The binder, a 124-residue nanobody, covers a helix, the loop after it and the adjoining strand of an Lrp/AsnC family transcriptional regulator from Candidatus Bathyarchaeota.

Target sequence: MPIAFVLINAEIGSEGEVLQALRDIEGIEEAYSVYGVYDIVAKVKAESMDKLKDIVTWRIRRLNKVRSTLTMIVIEEMQR

Starting binder: QVQLQESGGGLVQAGDSLRLSCAASGRTFSIYSVGWFRQAPGKEREFVAGIYWSDGSTHYADFVKGRFTISRDNVKNTVYLQMNSLKPEDTAVYYCAADEVKHTPYGDTYEDYWGQGTQVTVSS

Co-folded model of the target and the binder:
């Protein structure tokens, strides 16, 4: 199943609000508030690349108080 | 920067049709997608319909059920939402939103731009 990491910048002071709003979005496996250039990192998993693109575009990027994002598509996952 | 201006809202009766317009200006060549969202009083803003700029492919919220159609006019840089068979529950402020994509060495980054909204009121 396709996976993406979405790095999110929120409006100043809204990082907690955005993090909580991610809980309501299907396909988000994990999300973390982080220190750095971005405020939040979200791991998104979907049944297809089209569904993954739609979640990121219409659900994540359009959340209230999201300023900008950077999307990284997973090419290969470490095997155990 | 991208600027967005909605128009076409108004008061209509249930069963009527209405066409909303979203005119884009500024750096329109870097638009990745344009979507329509709506917010009724006391409710959270929700997705209605979206269109990807490069290939024109569309995505609709489930509640639309074929009643609404999103389209674009590349010459005018305008996106339309044709709303048919309107119901009182469609009453809301309708917003258009666009994202601008930038290709960087670190990946693609996206920034959102929102219009001011246009009121749609459907009486029973």
């Amino acid at each position: 199943m396709p996976i993406a990491f979405v790095l999110i910048n929120a409006e100043i002071g809204s990082e907690g609000e955005v993090l909580q709003a991610l809980r309501d979005i299907e396909g988000i496996e994990e999300a973390y508030s982080v220190y750095g250039v971005y405020d939040i990192v979200a791991k998104v998993k979907a049944e297809s690349m089209d569904k993954l693109k739609d979640i990121v575009t219409w659900r994540i990027r359009r959340l209230n108080k999201v300023r900008s994002t950077l999307t990284m598509i997973v090419i290969e996952e470490m095997q155990r | 920067q991208v600027q967005l201006q909605e128009s076409g809202g108004g008061l209509v009766q249930a069963g009527d049709s209405l066409r909303l317009s979203c005119a884009a200006s500024g750096r329109t060549f870097s638009i990745y997608s344009v979507g329509w969202f709506r917010q009724a009083p006391g409710k959270e803003r929700e997705f209605v319909a979206g269109i990807y700029w490069s290939d024109g492919s569309t995505h609709y919220a489930d509640f639309v059920k074929g009643r609404f159609t999103i389209s674009r006019d590349n010459v005018k840089n305008t996106v339309y939402l044709q709303m048919n068979s309107l119901k009182p529950e469609d009453t809301a402020v309708y917003y258009c939103a666009a994202d601008e994509v930038k290709h960087t060495p670190y990946g693609d980054t996206y920034e959102d731009y929102w219009g001011q909204g246009t009121q749609v009121t459907v009486s029973s």

Numbering is sequential along each chain, not by an antibody scheme. The target helix presents K53, D54, T57, W58 and R61, the loop R62, and the strand runs through R67 to T71. All structures and outcomes are computed, not measured. Every replacement is made in the binder, on the current lead, which at first is the starting design.

## Mutant 1: Y52->S, Y106->D

Y52 in CDR2 lies against target K53, T57 and W58 and hydrogen-bonds to D54 and W58, while Y106 in CDR3 grazes target L70. Predicted affinity is greatly diminished versus the current lead. No reliable complex emerges. Serine probably cannot cover the helix as tyrosine does, although Y106->D may contribute.

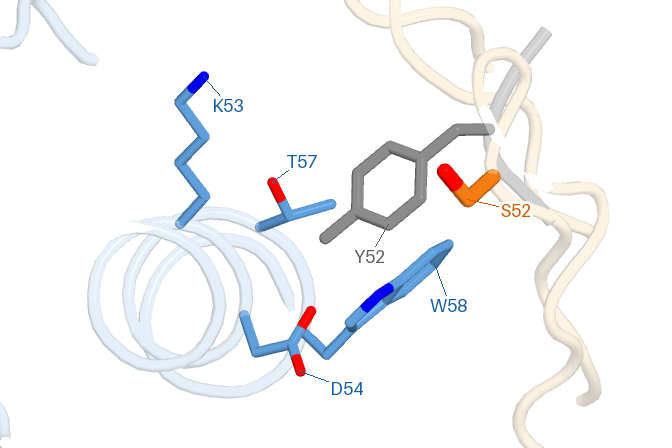
Y52->S beside target K53, D54, T57 and W58, with the old side chain gray, the new one orange and target residues blue. Throughout, dashed lines are the polar contacts of just the one model drawn; the text goes by what most predictions agree on, which may be fewer bonds.

## Mutant 2: P105->Y, D112->I

In CDR3, P105 makes no lasting target contact and D112 forms a salt bridge with target R62. This variant is predicted to be a far better binder and becomes the current lead. I112 rests against target R61 and forms a backbone hydrogen bond with R67, while Y105 stays clear and binder H59 loses its bond to target D54. Isoleucine favors extended backbones and suits arginine's aliphatic stem, which may outweigh the lost salt bridge, but neither replacement is tested alone.

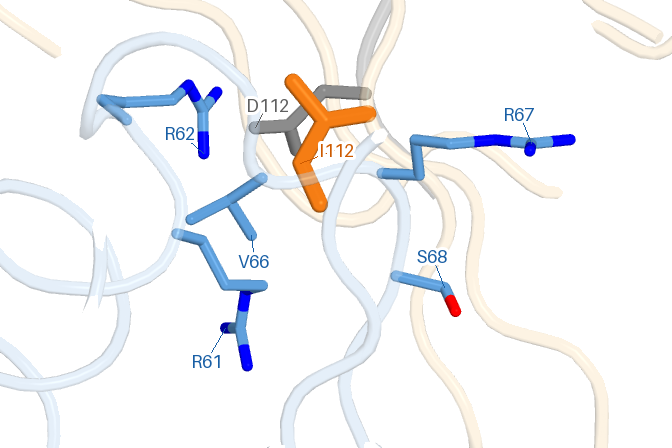
D112->I with target R61, R62, V66, R67 and S68.

## Mutant 3: G35->W, D108->V

G35 in CDR1 only brushes target W58 and R62, and D108 in CDR3 now only brushes T69, L70 and T71. The model suggests that these replacements leave affinity much lower. W35 meets target W58 and R61, and V108 bonds to T71 backbone to backbone, but hydrogen bonds from binder S33 and A97 to target R62 disappear. The bulky indole may crowd R62 out of position.

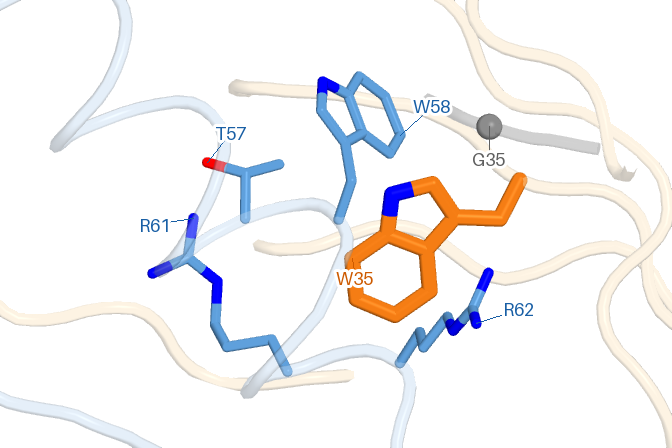
G35->W with target T57, W58, R61 and R62.

## Mutant 4: Y52->S, D108->T

Y52 covers the target helix, and D108 sits lightly at the strand. With these replacements, predicted binding drops sharply. S52 scarcely reaches target W58, binder A97 and W114 lose contact with target R62, and T108's backbone bond to T71 does not compensate. A second large loss involving Y52->S suggests that the ring matters.

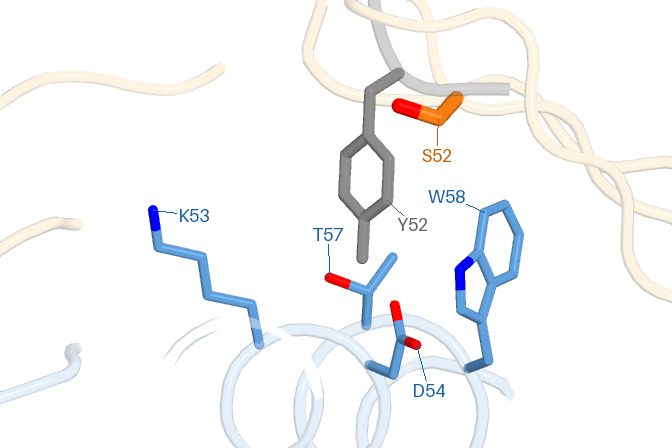
Y52->S with target K53, D54, T57 and W58.

## Mutant 5: D99->E, I112->T

D99 in CDR3 forms salt bridges with target R61 and R62, and I112 contacts R61 and the R67 backbone. The pair is predicted to be strongly detrimental relative to the current lead. E99 bridges only R61, and T112 retains only glancing contacts. Glutamate may be too long to engage both arginines, while threonine offers less nonpolar surface than isoleucine.

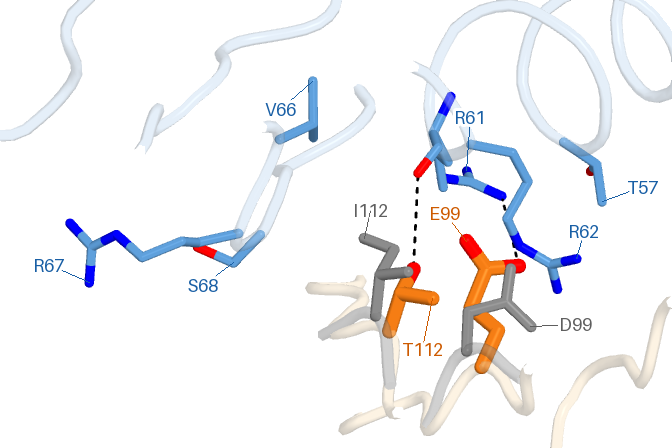
D99->E and I112->T with target T57, R61, R62, V66, R67 and S68.

## Mutant 6: G50->S, D99->E

G50 in CDR2 lightly contacts target W58, and D99 pairs with both arginines. As a result of the replacements, computed affinity decreases steeply. The binder cannot be placed with confidence. The recurrence of D99->E hints that charge alone is insufficient there, though serine could also crowd target W58.

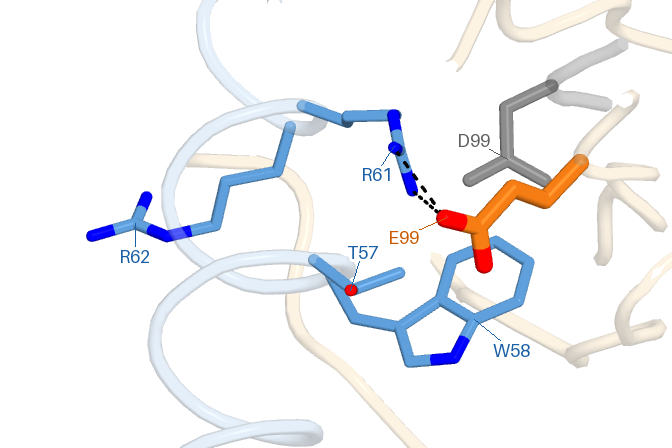
D99->E with target T57, W58, R61 and R62.

## Mutant 7: D108->V, I112->Y

D108 skims the target strand, while I112 lies between target R61 and R67. Expected affinity falls far below that of the current lead. No dependable pose is available to explain the loss. Tyrosine may be too large for position 112, but D108->V could share responsibility.

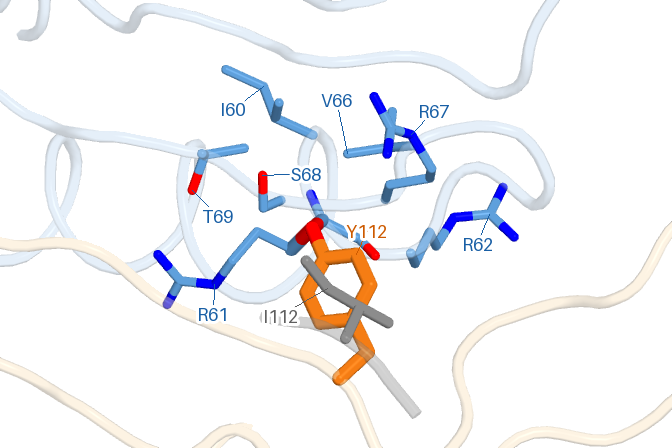
I112->Y with target I60, R61, R62, V66, R67, S68 and T69.

## Mutant 8: S33->T, Y52->M

S33 in CDR1 contacts target W58 and hydrogen-bonds to R62 through side chain and backbone, and Y52 spans the helix. The variant is modelled as a much worse binder. T33 adds contact with target T57 but loses the backbone bond. M52 touches only target W58, and binder A97 and W114 separate from target R62. Methionine's lack of a ring and hydroxyl may account for part of the loss.

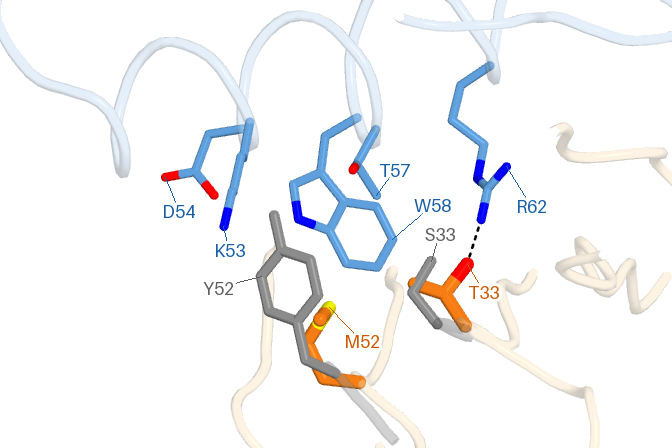
Y52->M and S33->T with target K53, D54, T57, W58 and R62.

## Mutant 9: Y32->D, Y106->L

Y32 in CDR1 grazes target K53, T57 and R61, and Y106 grazes L70. These replacements appear to leave predicted affinity lower. D32 forms no salt bridge despite the basic residues nearby, L106 remains marginal, and binder D99 shifts its packing from target R62 to R61. These small changes do not clearly explain the decline.

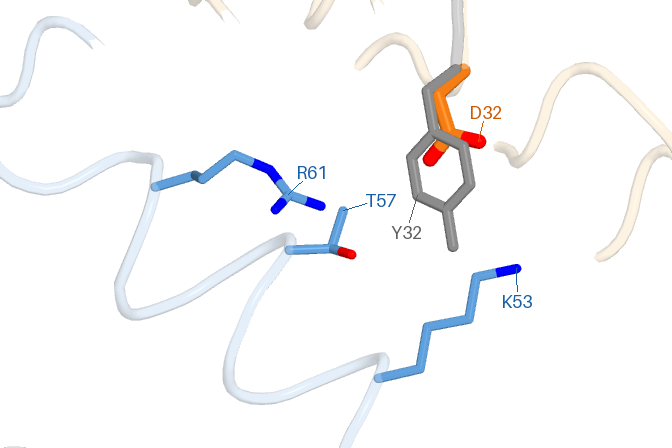
Y32->D with target K53, T57 and R61.

## Mutant 10: E100->T, E111->H

In CDR3, E100 has no persistent target contact and E111 only skims target R67 and S68. With both replaced, predicted binding goes up, and this mutant becomes the current lead. H111 sits against target S68, binder D108 regains its starting backbone bond to target T71, and T100 stays out of contact. CDR3 may now lie more closely along the strand, although the separate contributions are unresolved.

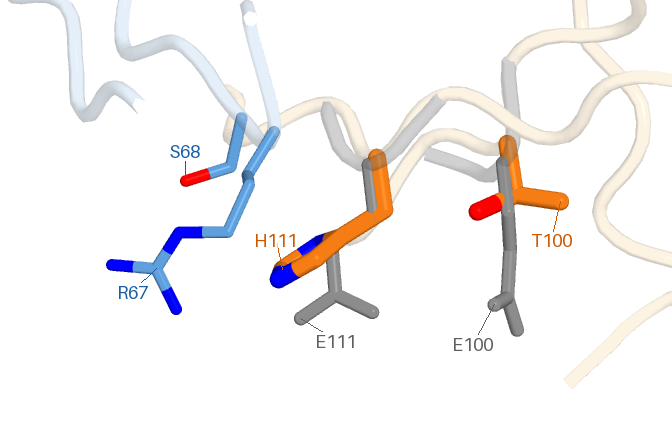
E111->H and E100->T with target R67 and S68.

## Mutant 11: V34->P, D99->T

V34 in CDR1 makes marginal contact with target W58 and R62, and D99 bridges R61 and R62. The combination is predicted to be highly detrimental to binding. It yields no trustworthy complex. Threonine cannot form salt bridges, and proline may distort the backbone next to binder S33.

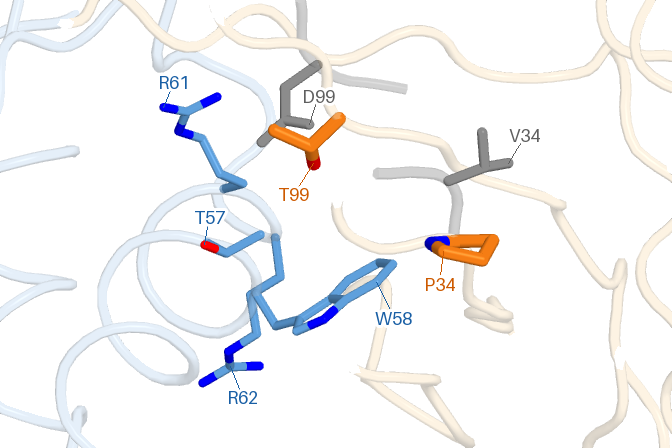
D99->T and V34->P with target T57, W58, R61 and R62.

## Mutant 12: D99->Q, Y110->S

D99 holds the target arginines, while Y110 in CDR3 leans on target R61 and pairs with the T69 backbone. Following these replacements, modelled affinity decreases greatly. The binding position is left uncertain. Losing both a carboxylate and a ring probably leaves target R61 poorly supported.

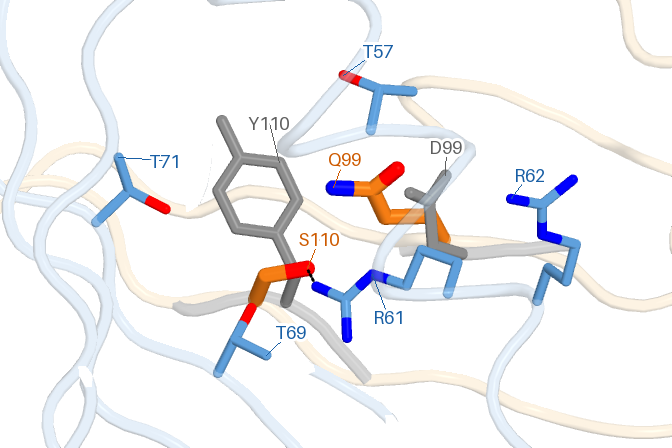
Y110->S and D99->Q with target T57, R61, R62, T69 and T71.

## Mutant 13: G50->W, T109->I

G50 lies just within reach of target W58, and T109 in CDR3 rests on target L70. Predicted affinity is much diminished versus the current lead. W50 presses on target W58 and I109 keeps the L70 contact. However, binder S33 loses its W58 contact and its side-chain bond to R62, and binder Y52 loses its bond to target D54. The added indole probably disturbs these neighbors.

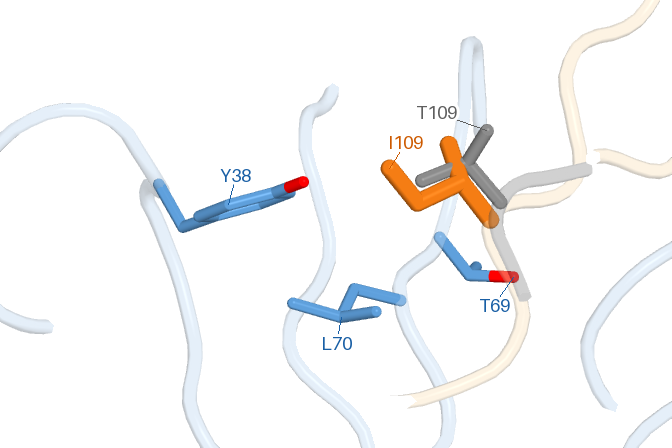
T109->I with target Y38, T69 and L70.

## Mutant 14: G35->L, G107->W

G35 is close to target W58 and R62, whereas G107 in CDR3 makes no sustained contact. This variant is expected to bind far worse than the current lead. No credible arrangement is found. Position 35 may again lack room for bulk, or CDR3 may need glycine's flexibility at 107.

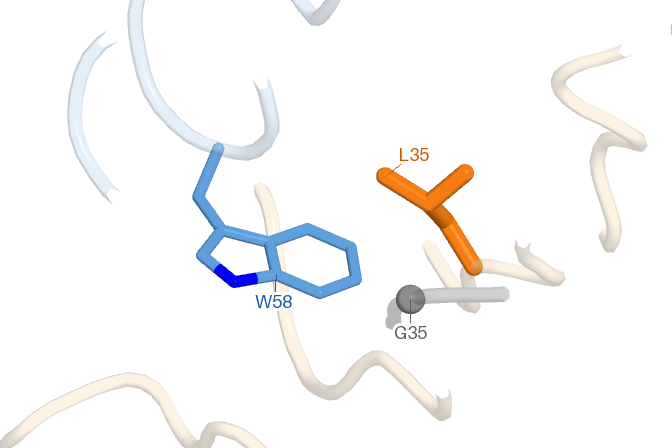
G35->L with target W58.

## Mutant 15: Y52->W, Y110->I

Y52 hydrogen-bonds to target D54 and W58, and Y110 contacts target R61 and T69. The calculations indicate that these replacements leave affinity much lower. I110 preserves the old contacts, but W52 keeps only target K53 and T57, and binder S33 and A97 lose hydrogen bonds to target R62. This points tentatively to position 52, where aromaticity without tyrosine's shape and hydroxyl seems insufficient.

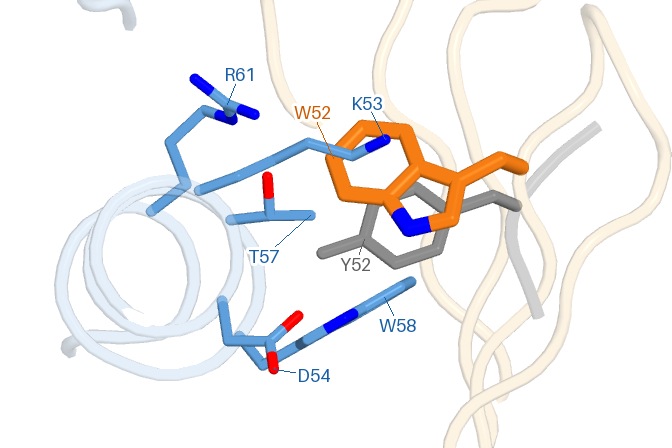
Y52->W with target K53, D54, T57, W58 and R61.

## Mutant 16: Y32->I, Y110->W

Y32 sits at the margin of the target helix, and Y110 lies against target R61 and the T69 backbone. With these replacements, predicted binding goes down steeply. The model settles on no reliable pose, so the cause is unclear. Either tyrosine may provide a fit that its replacement cannot.

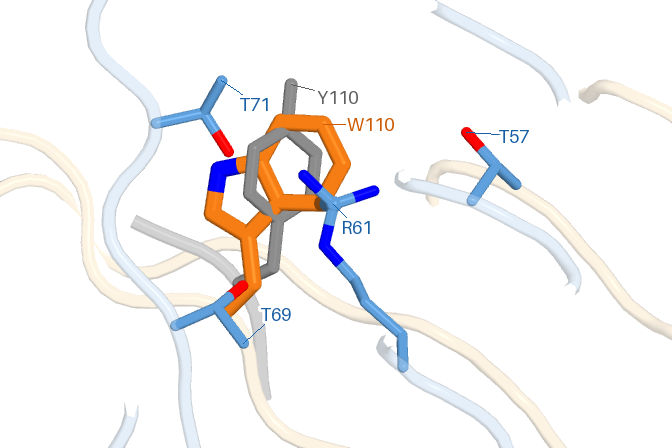
Y110->W with target T57, R61, T69 and T71.

## Final design and target preferences

The best design is mutant 10, which carries E100->T, P105->Y, E111->H and D112->I. Its interface is modelled with confidence, and it is predicted to bind far better than the starting nanobody.

Final binder: QVQLQESGGGLVQAGDSLRLSCAASGRTFSIYSVGWFRQAPGKEREFVAGIYWSDGSTHYADFVKGRFTISRDNVKNTVYLQMNSLKPEDTAVYYCAADTVKHTYYGDTYHIYWGQGTQVTVSS

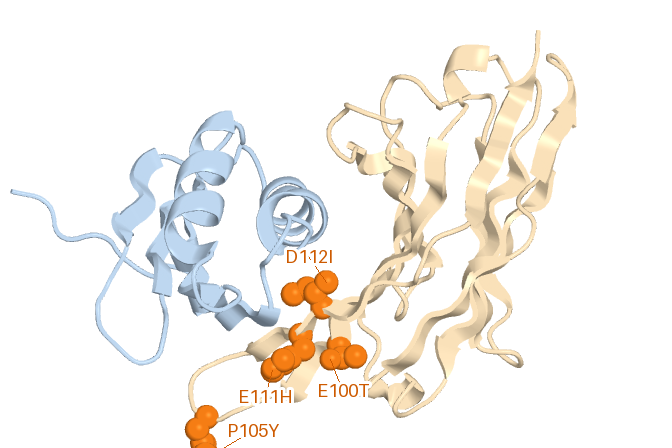
The final complex, with the target pale blue, the binder pale orange and side chains that differ from the start as orange spheres.

Because replacements come in pairs, individual preferences are inferences. On the target helix, the predictions favor tyrosine at binder position 52, covering K53, T57 and W58 and bonding to D54 and W58. Binder S33, F47 and H59 complete the surround of target W58.

For target R61 and R62, they favor the short, charged aspartate at binder position 99. Target R62 is further held by hydrogen bonds from binder S33 and A97 and by the rings of binder F37 and W114.

Along the target strand, they favor backbone pairing of binder 108, 110 and 112 with target T71, T69 and R67, respectively. The preferred binder side chains are threonine at 109 against target L70, histidine at 111 against S68, and tyrosine at 110 and isoleucine at 112 against R61.

The predictions argue against replacing binder Y52 or D99, enlarging the glycines at 35 and 50, or gaining contacts at the expense of those surrounding target R62.